# Mutating a minibinder against an SCP2 domain-containing protein

The target was an SCP2 domain-containing protein from a Gemmatimonadota bacterium.

Target sequence: MLQVLSLRGLLEAIAPELTERLRKAKQATGEIGLRVRGETVGLAWDGERLTVGEGKGDWVEIGQDGVMKMVLGLVPVEQVVEGEREDVAMLRAAFPVQGTATGVWG

Starting binder: SRRLHMKYLKDILNILERYLPDKSVYYMLKNGLEILLRRNPDMMEDVRQFVQRVLDTLSKVESKREYDRAIDDLFNAIMKLIIDMAEEKRRNQ

Modelled complex:
Amino acid sequence: MLQVLSLRGLLEAIAPELTERLRKAKQATGEIGLRVRGETVGLAWDGERLTVGEGKGDWVEIGQDGVMKMVLGLVPVEQVVEGEREDVAMLRAAFPVQGTATGVWG
Amino acid sequence: SRRLHMKYLKDILNILERYLPDKSVYYMLKNGLEILLRRNPDMMEDVRQFVQRVLDTLSKVESKREYDRAIDDLFNAIMKLIIDMAEEKRRNQ
Repeated sequence: MLQVLSLRGLLEAIAPELTERLRKAKQATGEIGLRVRGETVGLAWDGERLTVGEGKGDWVEIGQDGVMKMVLGLVPVEQVVEGEREDVAMLRAAFPVQGTATGVWG
Repeated sequence: SRRLHMKYLKDILNILERYLPDKSVYYMLKNGLEILLRRNPDMMEDVRQFVQRVLDTLSKVESKREYDRAIDDLFNAIMKLIIDMAEEKRRNQ
């Protein structure tokens, strides 16, 4: 039986890599929630470790296709975050664009 | 494992076949993935390029409802693949 994967499970699995990116970026401490299809998961950065939790504070909305793009590093986070959120610096540092120039396939 | 990665990639292709109206577009994606896997030793980069192409192709579907349904069906398979690749990377360090 196939189980629906939770956003929290995804973020917990990649949290070690996110921690290393935030450390290298010397990212300022902070918290932000990610809301996807009504599920909110919190990311809390204390300067040394990223913790995944319930997301009880401020949050940004992202579509499921946006999560795929963000986690894989296909586009800048600003392109997939919905709404009026102006400063997503922690998310930008945690989810940089990766790989070669995109869009050259084809 | 590589066998599990290939299973998730096959799941993704099966979902695409259902949502892409033109079989030639489906075979283009399938053949492109096979070429990437032969040429590129970094499987995570192969996955990035494949998923980017999948999402670009689906964005041209005229029906938002069909697009949203396809994304819904794909989400779990793609996330499972990413999780498994991340866990395998940690085991190998």

Every structure and outcome here was a computational prediction, not a laboratory measurement.

## Round 1: Arg53→Trp/Asp72→Ser/Arg90→Phe

These mutations made a far poorer predicted binder than the starting design. In binder helix 3, Arg53 had rested against target Trp105. In helix 4, Asp72 had formed a salt bridge with target Arg37, and Arg90 a hydrogen bond to the backbone of target Ala13. The variant docked differently, with Trp53 against target Met1, Leu2, Leu10, Val67 and Met68, while Ser72 and Phe90 had no stable partners. The large indole may have favored a competing hydrophobic patch.

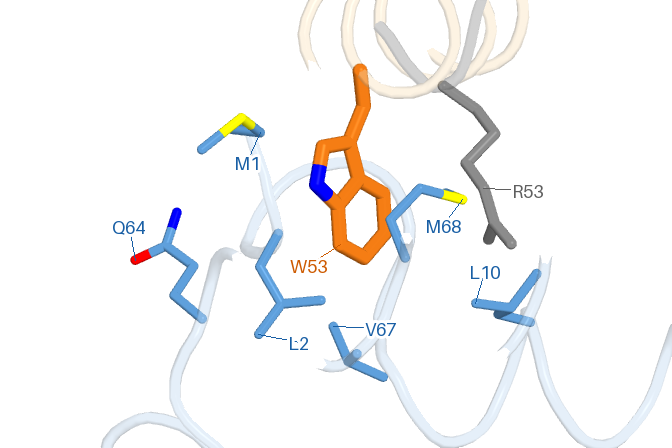
Arg53→Trp near target Met1, Leu10 and Met68, with the old binder overlaid on the new pose (old side chain gray, new orange, target residues blue). Here and below, any dashes link polar atoms that lie close in one sampled model; the description keeps to bonds found in a majority of the models.

## Round 2: Gln52→Met/Ile82→Gln

Predicted affinity fell sharply with this pair. Binder Gln52 had touched target Leu74, and Ile82 had sat against target Val71 and Leu72. The variant could not be placed reliably, so there were no new contacts to explain the loss.

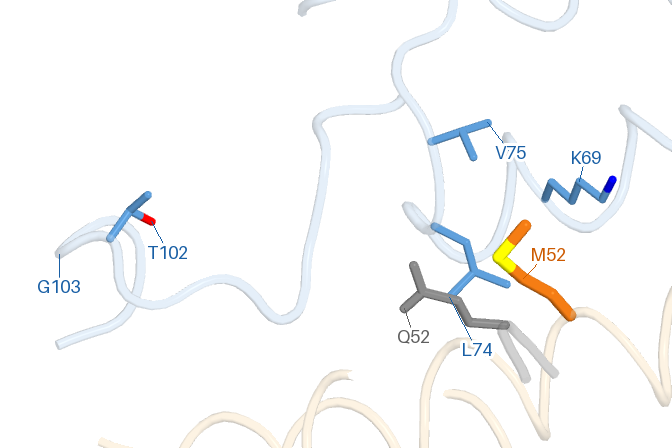
Gln52→Met with target Lys69, Leu74 and Val75.

## Round 3: Leu55→Ile/Asn76→Phe

The result was a much poorer predicted binder, leaving the starting design as the current lead. Binder Leu55 had contacted target Met68 and Lys69, while Asn76 had hydrogen-bonded to the backbone of target Leu5. Phenylalanine's side chain cannot make that bond, and isoleucine branches closer to the helix backbone. Either might have mattered, but no dependable pose emerged.

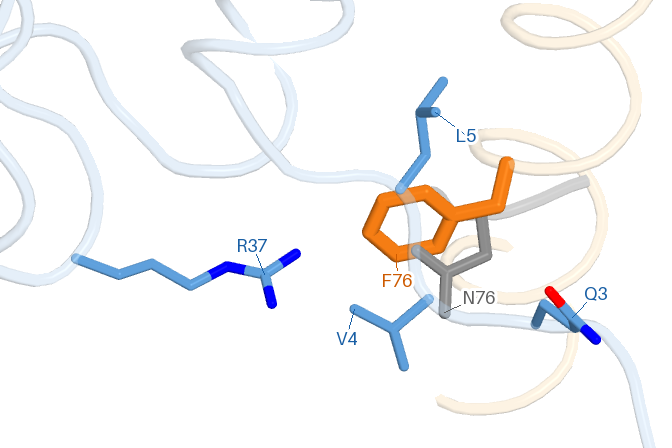
Asn76→Phe with target Gln3, Val4, Leu5 and Arg37.

## Round 4: Arg53→Ile/Ile78→Phe

Predicted affinity rose, and this variant became the current lead. Binder Ile53 kept arginine's contact with target Trp105. In helix 4, Ile78 had reached only target Met68, whereas Phe78 also reached Val71 and Leu72, taking them over from binder Ile82. Nearby, binder Met79 traded target Met68 for Ser6, and Ala86 met target Ala13. The ring plausibly covered the hydrophobic surface better, although its effect was not separated from that of Ile53.

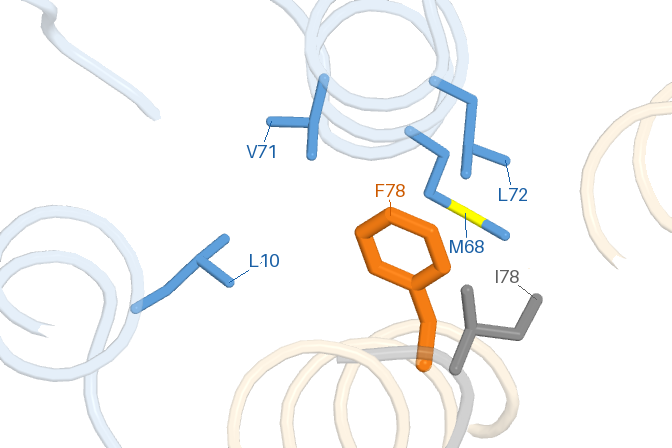
Ile78→Phe with target Leu10, Met68, Val71 and Leu72.

## Round 5: Pro21→Lys/Ile53→Arg/Phe78→Leu

This combination was a far poorer predicted binder than the current lead. The pose changed, and neither Arg53 nor Leu78 held on to the target. Binder position 21, in a loop, had no lasting contact before or after. Replacing both residues introduced in round 4 was the likeliest cause, though losing proline could also have loosened the loop.

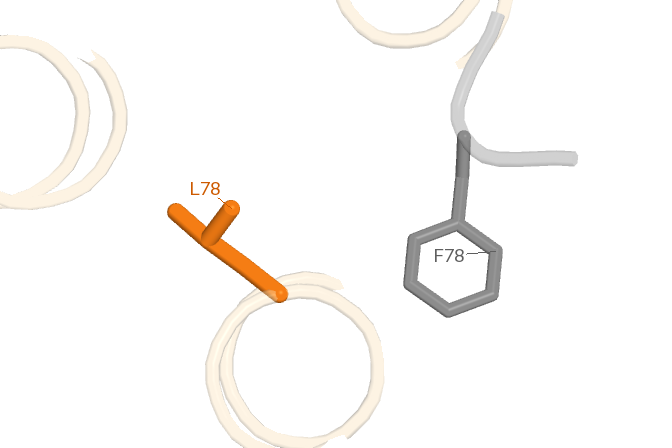
Phe78→Leu, with the old binder overlaid on the new pose and no target residue near enough to draw.

## Round 6: Gln52→Met/Asn76→Gln/Ile82→Gln

Together these gave a better predicted binder, and all three were carried forward. Binder Met52 stayed on target Leu74, offering it a more hydrophobic partner. Gln76 only grazed target Leu5, where Asn76 had packed, and Gln82 kept target Leu10 while adding Ile14. Binder Phe75 and Phe78 also gained target Leu10, although Leu55 lost target Met68.

Two of these mutations had fared badly in round 2. Perhaps Phe78, by covering target Val71 and Leu72, had freed position 82 to become polar, but Ile53 and Gln76 also differed between those variants.

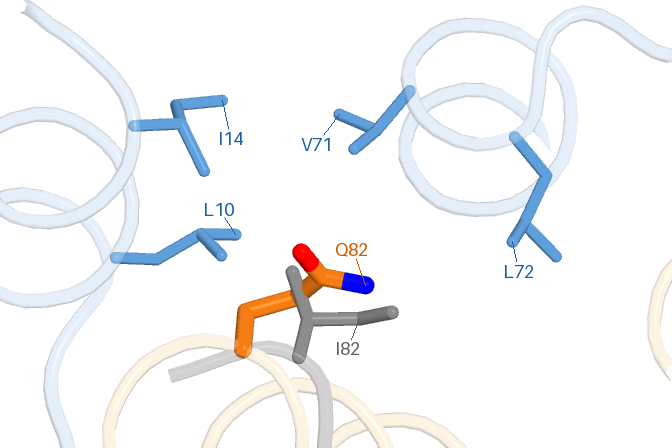
Ile82→Gln with target Leu10, Ile14, Val71 and Leu72.

## Round 7: Leu55→Phe/Lys80→Pro

Predicted affinity dropped steeply. Binder Leu55 had touched only target Lys69, and Phe55 added Asp65, Met68 and Leu74. Pro80 stayed against target Leu5 but lost lysine's hydrogen bond to target Gln3. Proline lacks the backbone NH that a helix relies on, so strain in helix 4 may have outweighed the wider contact.

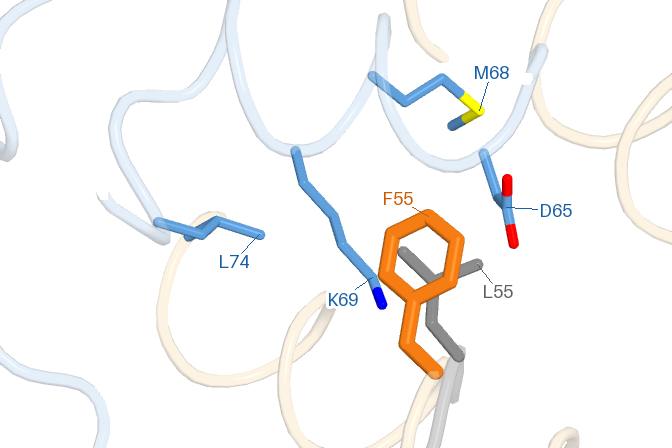
Leu55→Phe with target Asp65, Met68, Lys69 and Leu74.

## Round 8: Leu29→Glu/Met79→Trp

This pair produced a much poorer predicted binder. In binder helix 2, Glu29 lost leucine's faint contact with target Trp105. Met79 had lain along target Leu5, Ser6 and Leu10, and Trp79 exchanged Ser6 for Gly9 and Ala13. The pose shifted, separating binder Phe75 from target Val67 and Phe78 from target Val71, which suggested that the indole was too bulky here.

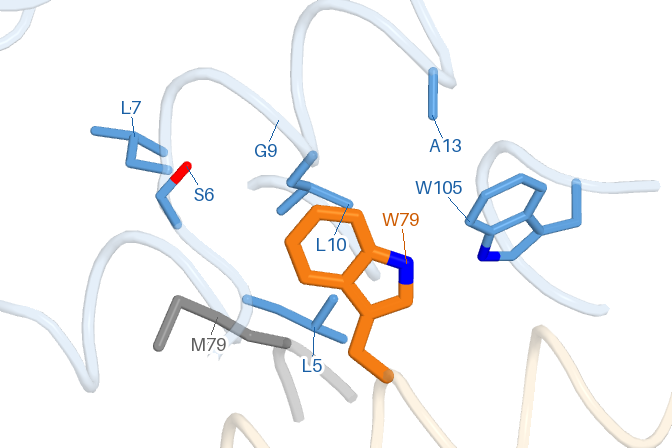
Met79→Trp with target Leu5, Ser6, Gly9, Leu10 and Ala13.

## Round 9: Glu45→Leu/Leu55→Lys

A large fall in predicted affinity followed. Binder Glu45 had contacted target Gly99, and Leu55 had leaned on target Lys69. Putting one lysine beside another could have caused repulsion, but the pose was too uncertain to confirm it.

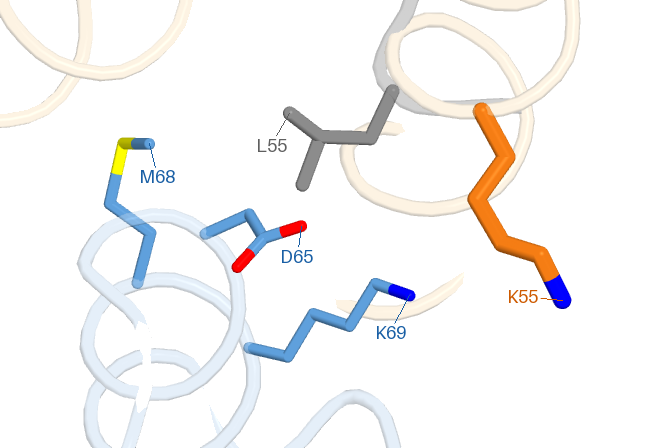
Leu55→Lys with target Asp65, Met68 and Lys69, the variant overlaid on the earlier pose.

## Round 10: Glu45→Ser/Gln49→Val/Asp72→Ser

Predicted affinity was essentially unchanged, so the current lead stayed. Binder Ser45 let go of target Gly99, and position 49 went from brushing target Val104 to brushing Ala101. Ser72 gave up both the salt bridge to target Arg37 and a hydrogen bond to target Gln64. Those bonds appeared dispensable here, possibly because water could satisfy the same groups.

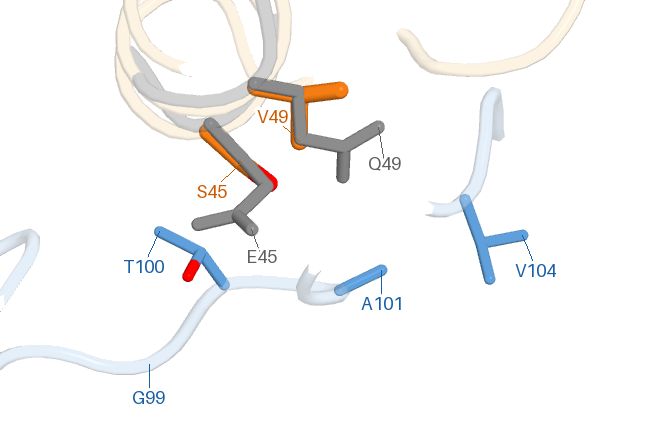
Gln49→Val/Glu45→Ser with target Gly99, Thr100, Ala101 and Val104.

## Round 11: Leu33→Val/Arg48→Gln/Ala86→Phe

The variant was a far poorer predicted binder. Binder position 33 still only skimmed target Trp105. Gln48 preserved the hydrogen bond to the backbone of target Leu72 but lost arginine's packing and hydrogen bond with target Gln98. Phe86 kept target Ala13 and added Pro16, while binder Phe75 and Phe78 came off target Leu10. Shorter reach at 48 and crowding at 86 were both plausible causes.

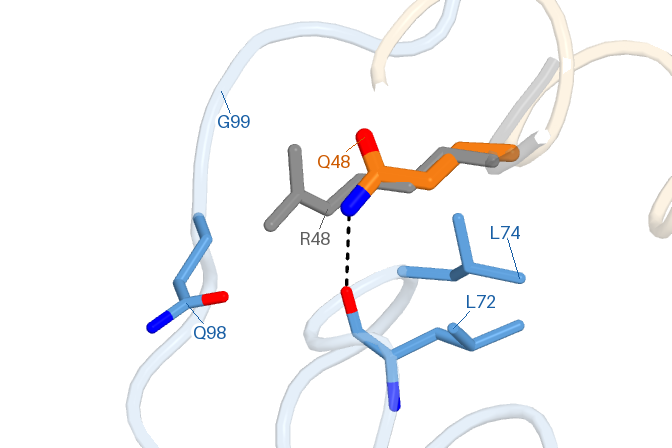
Arg48→Gln with target Leu72, Leu74, Gln98 and Gly99.

## Round 12: Leu29→Arg/Leu33→Ala/Phe50→Ile

These mutations lowered predicted affinity greatly. Binder Phe50 had packed against target Trp105, with Leu29 and Leu33 at its fringe, and none of the replacements kept a stable contact. Binder Phe75 and Phe78 again lost target Leu10. Stripping the hydrophobic cover from the tryptophan may have unsettled the wider interface.

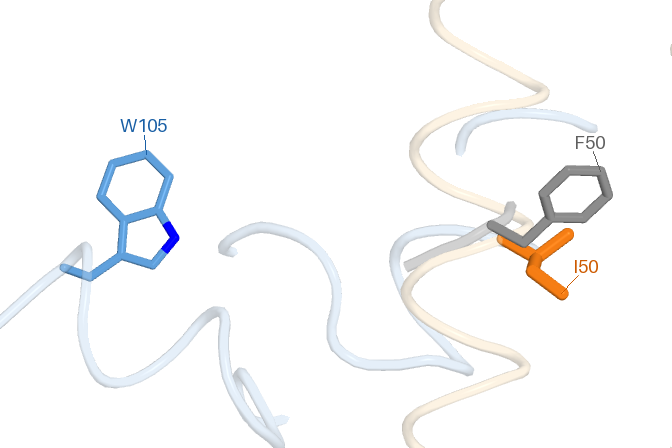
Phe50→Ile with target Trp105.

## Round 13: Arg39→Trp/Glu45→Asp

This design was about as good a predicted binder as the current lead and was not kept. Binder Arg39, in helix 2, had scarcely reached target Val104, and Trp39 found no partner. The shorter Asp45 only grazed target Gly99 and Thr100, where Glu45 had packed against Gly99. As in round 10, this edge seemed to contribute little.

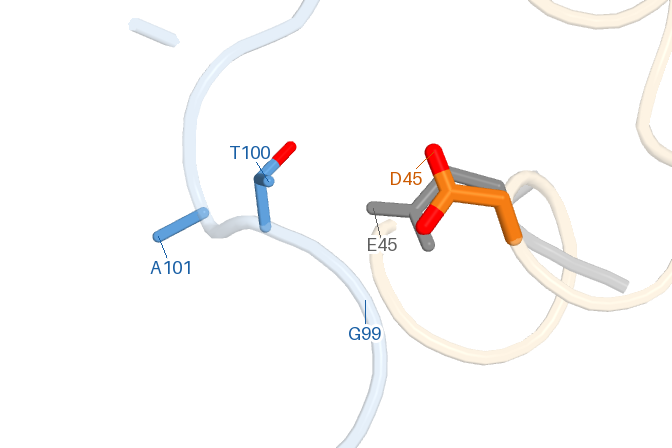
Glu45→Asp with target Gly99, Thr100 and Ala101.

## Round 14: Ile71→Lys/Phe78→Trp

Predicted affinity fell a long way. Binder Ile71 had rested on target Gln64 and Asp65, and Phe78 among target Leu10, Met68, Val71 and Leu72. The binder adopted another pose in which neither new residue engaged the target. Tryptophan may have overfilled the site, or lysine may have packed less well than isoleucine.

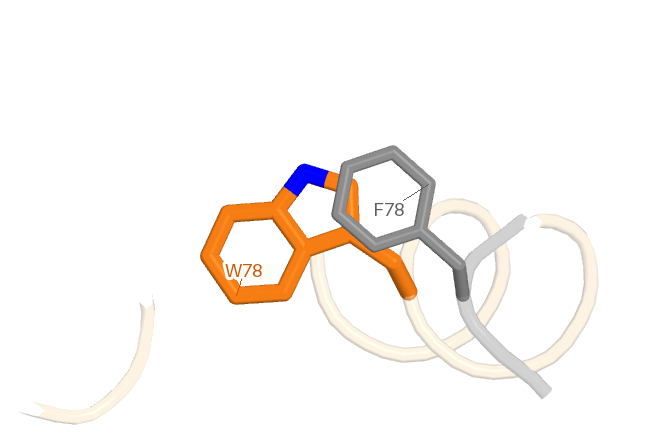
Phe78→Trp, with the old binder overlaid on the new pose and no target residue within drawing range.

## Round 15: Phe50→Tyr/Ile71→His

A much poorer predicted binder resulted. In a different pose, binder Tyr50 left target Trp105 and hydrogen-bonded to the backbone of target Ser6 and Leu10, while His71 lost target Gln64 and Asp65. Added polarity at either position might have disfavored the original arrangement.

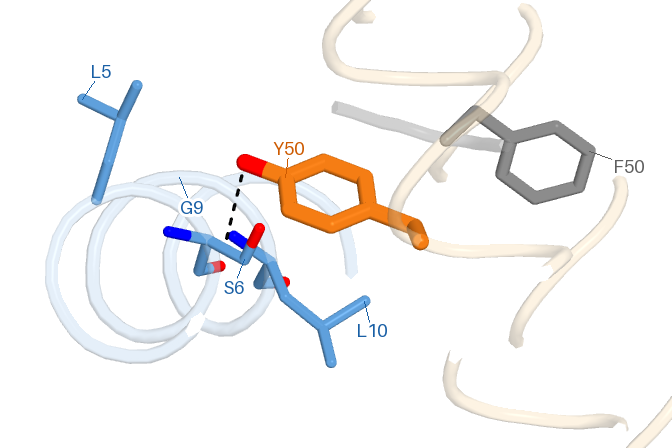
Phe50→Tyr with target Leu5, Ser6, Gly9 and Leu10, the old binder overlaid on the new pose.

## Round 16: Ile12→Ala/Met52→Gln/Phe78→Asn

Here predicted affinity declined heavily. The binder docked differently, with Gln52 off target Leu74 and Asn78 away from the hydrophobic patch, for which a small amide was probably a poor match. Position 12, in binder helix 1, had no steady target contact either way, but alanine could have weakened the binder's own packing.

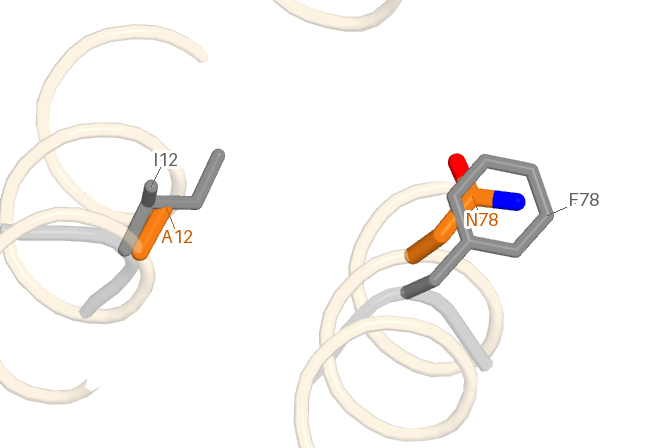
Phe78→Asn/Ile12→Ala, with the old binder overlaid on the new pose and no target residue close enough to show.

## Round 17: Phe78→Tyr/Ile83→Leu

The pair made a far poorer predicted binder. Binder Tyr78 retained target Leu10, Val71 and Leu72 but lost Met68. Position 83 moved from target Gly9 and Leu10 to Leu5 and Ala13. These modest changes did not fully explain so large a loss, although burying a hydroxyl among nonpolar side chains could have been costly.

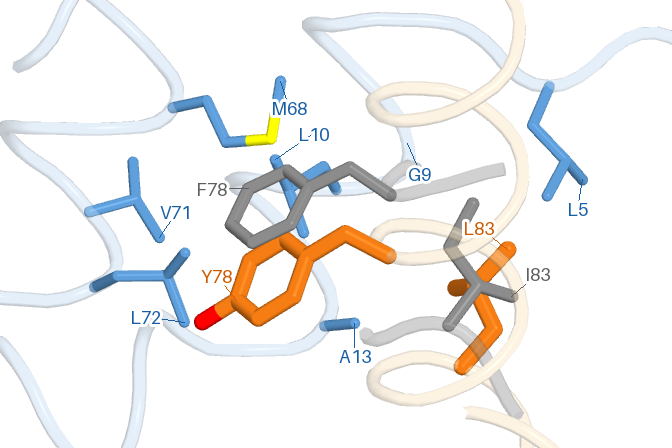
Phe78→Tyr/Ile83→Leu with target Leu5, Leu10, Ala13, Met68, Val71 and Leu72.

## Round 18: Tyr19→His/Asn31→Arg

Predicted affinity held about level, and the current lead was retained. These positions, in binder helices 1 and 2, made no lasting target contact in either design. Elsewhere, binder Tyr67 gained packing with target Asp65 and Ile71 with target Met68, without evident benefit.

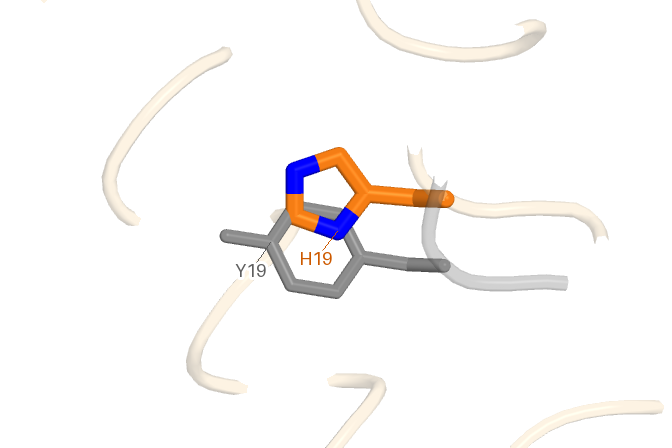
Tyr19→His, with no target residue near enough to draw.

## Round 19: Leu55→Phe/Leu74→Val/Phe78→Met

With these mutations, predicted affinity fell sharply. Binder Leu55 had contacted target Lys69, while binder Leu74 and Phe78 had shared target Met68. The pose changed, and all three positions disengaged. A shorter valine and a flexible methionine may have failed to fill the hydrophobic patch, though Phe55, also present in round 7, could have contributed.

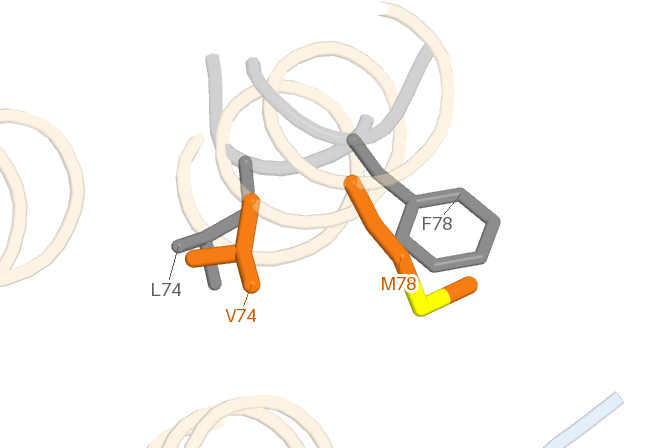
Phe78→Met/Leu74→Val, with the old binder overlaid on the new pose and no target residue in range.

## The final design and what the predictions favor

The best design came from round 6 and carried Gln52→Met/Arg53→Ile/Asn76→Gln/Ile78→Phe/Ile82→Gln. It was a far better predicted binder than the start, with a confidently modelled interface.

Final sequence: SRRLHMKYLKDILNILERYLPDKSVYYMLKNGLEILLRRNPDMMEDVRQFVMIVLDTLSKVESKREYDRAIDDLFQAFMKLQIDMAEEKRRNQ

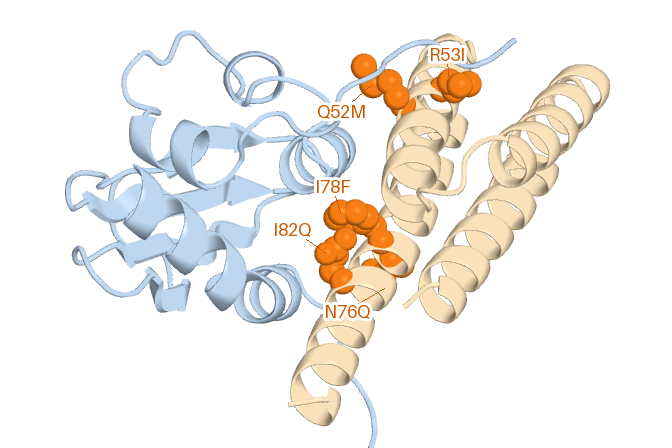
The final complex, with the target pale blue, the binder pale orange and the side chains that differ from the start as orange spheres.

The predictions favored a closely fitted hydrophobic face on binder helices 3 and 4. At its center, Phe78 covered target Leu10, Met68, Val71 and Leu72, supported by binder Leu74 and Phe75. Every variant that replaced Phe78 fared much worse, although each carried other mutations too. Binder Met79, Ile83 and the small Ala86 lined the target's N-terminal stretch, and glutamine suited position 82 in the design that had Phe78.

Around that center, the preferred design kept nonpolar Phe50 and Ile53 on target Trp105, Met52 on target Leu74, Leu55 on target Lys69 and Ile71 on target Gln64 and Asp65. The long, polar Arg48 bridged target Gln98 and the Leu72 backbone. Binder positions 19, 31, 39, 45, 49 and 72 tolerated the substitutions tried, even at the cost of a salt bridge.

Because mutations always came in groups, the cautions remained inferences. The predictions argued against proline within helix 4, extra bulk at binder positions 78, 79 or 86, polar or charged groups at 50, 55, 71 or 78, and anything that uncovered target Trp105.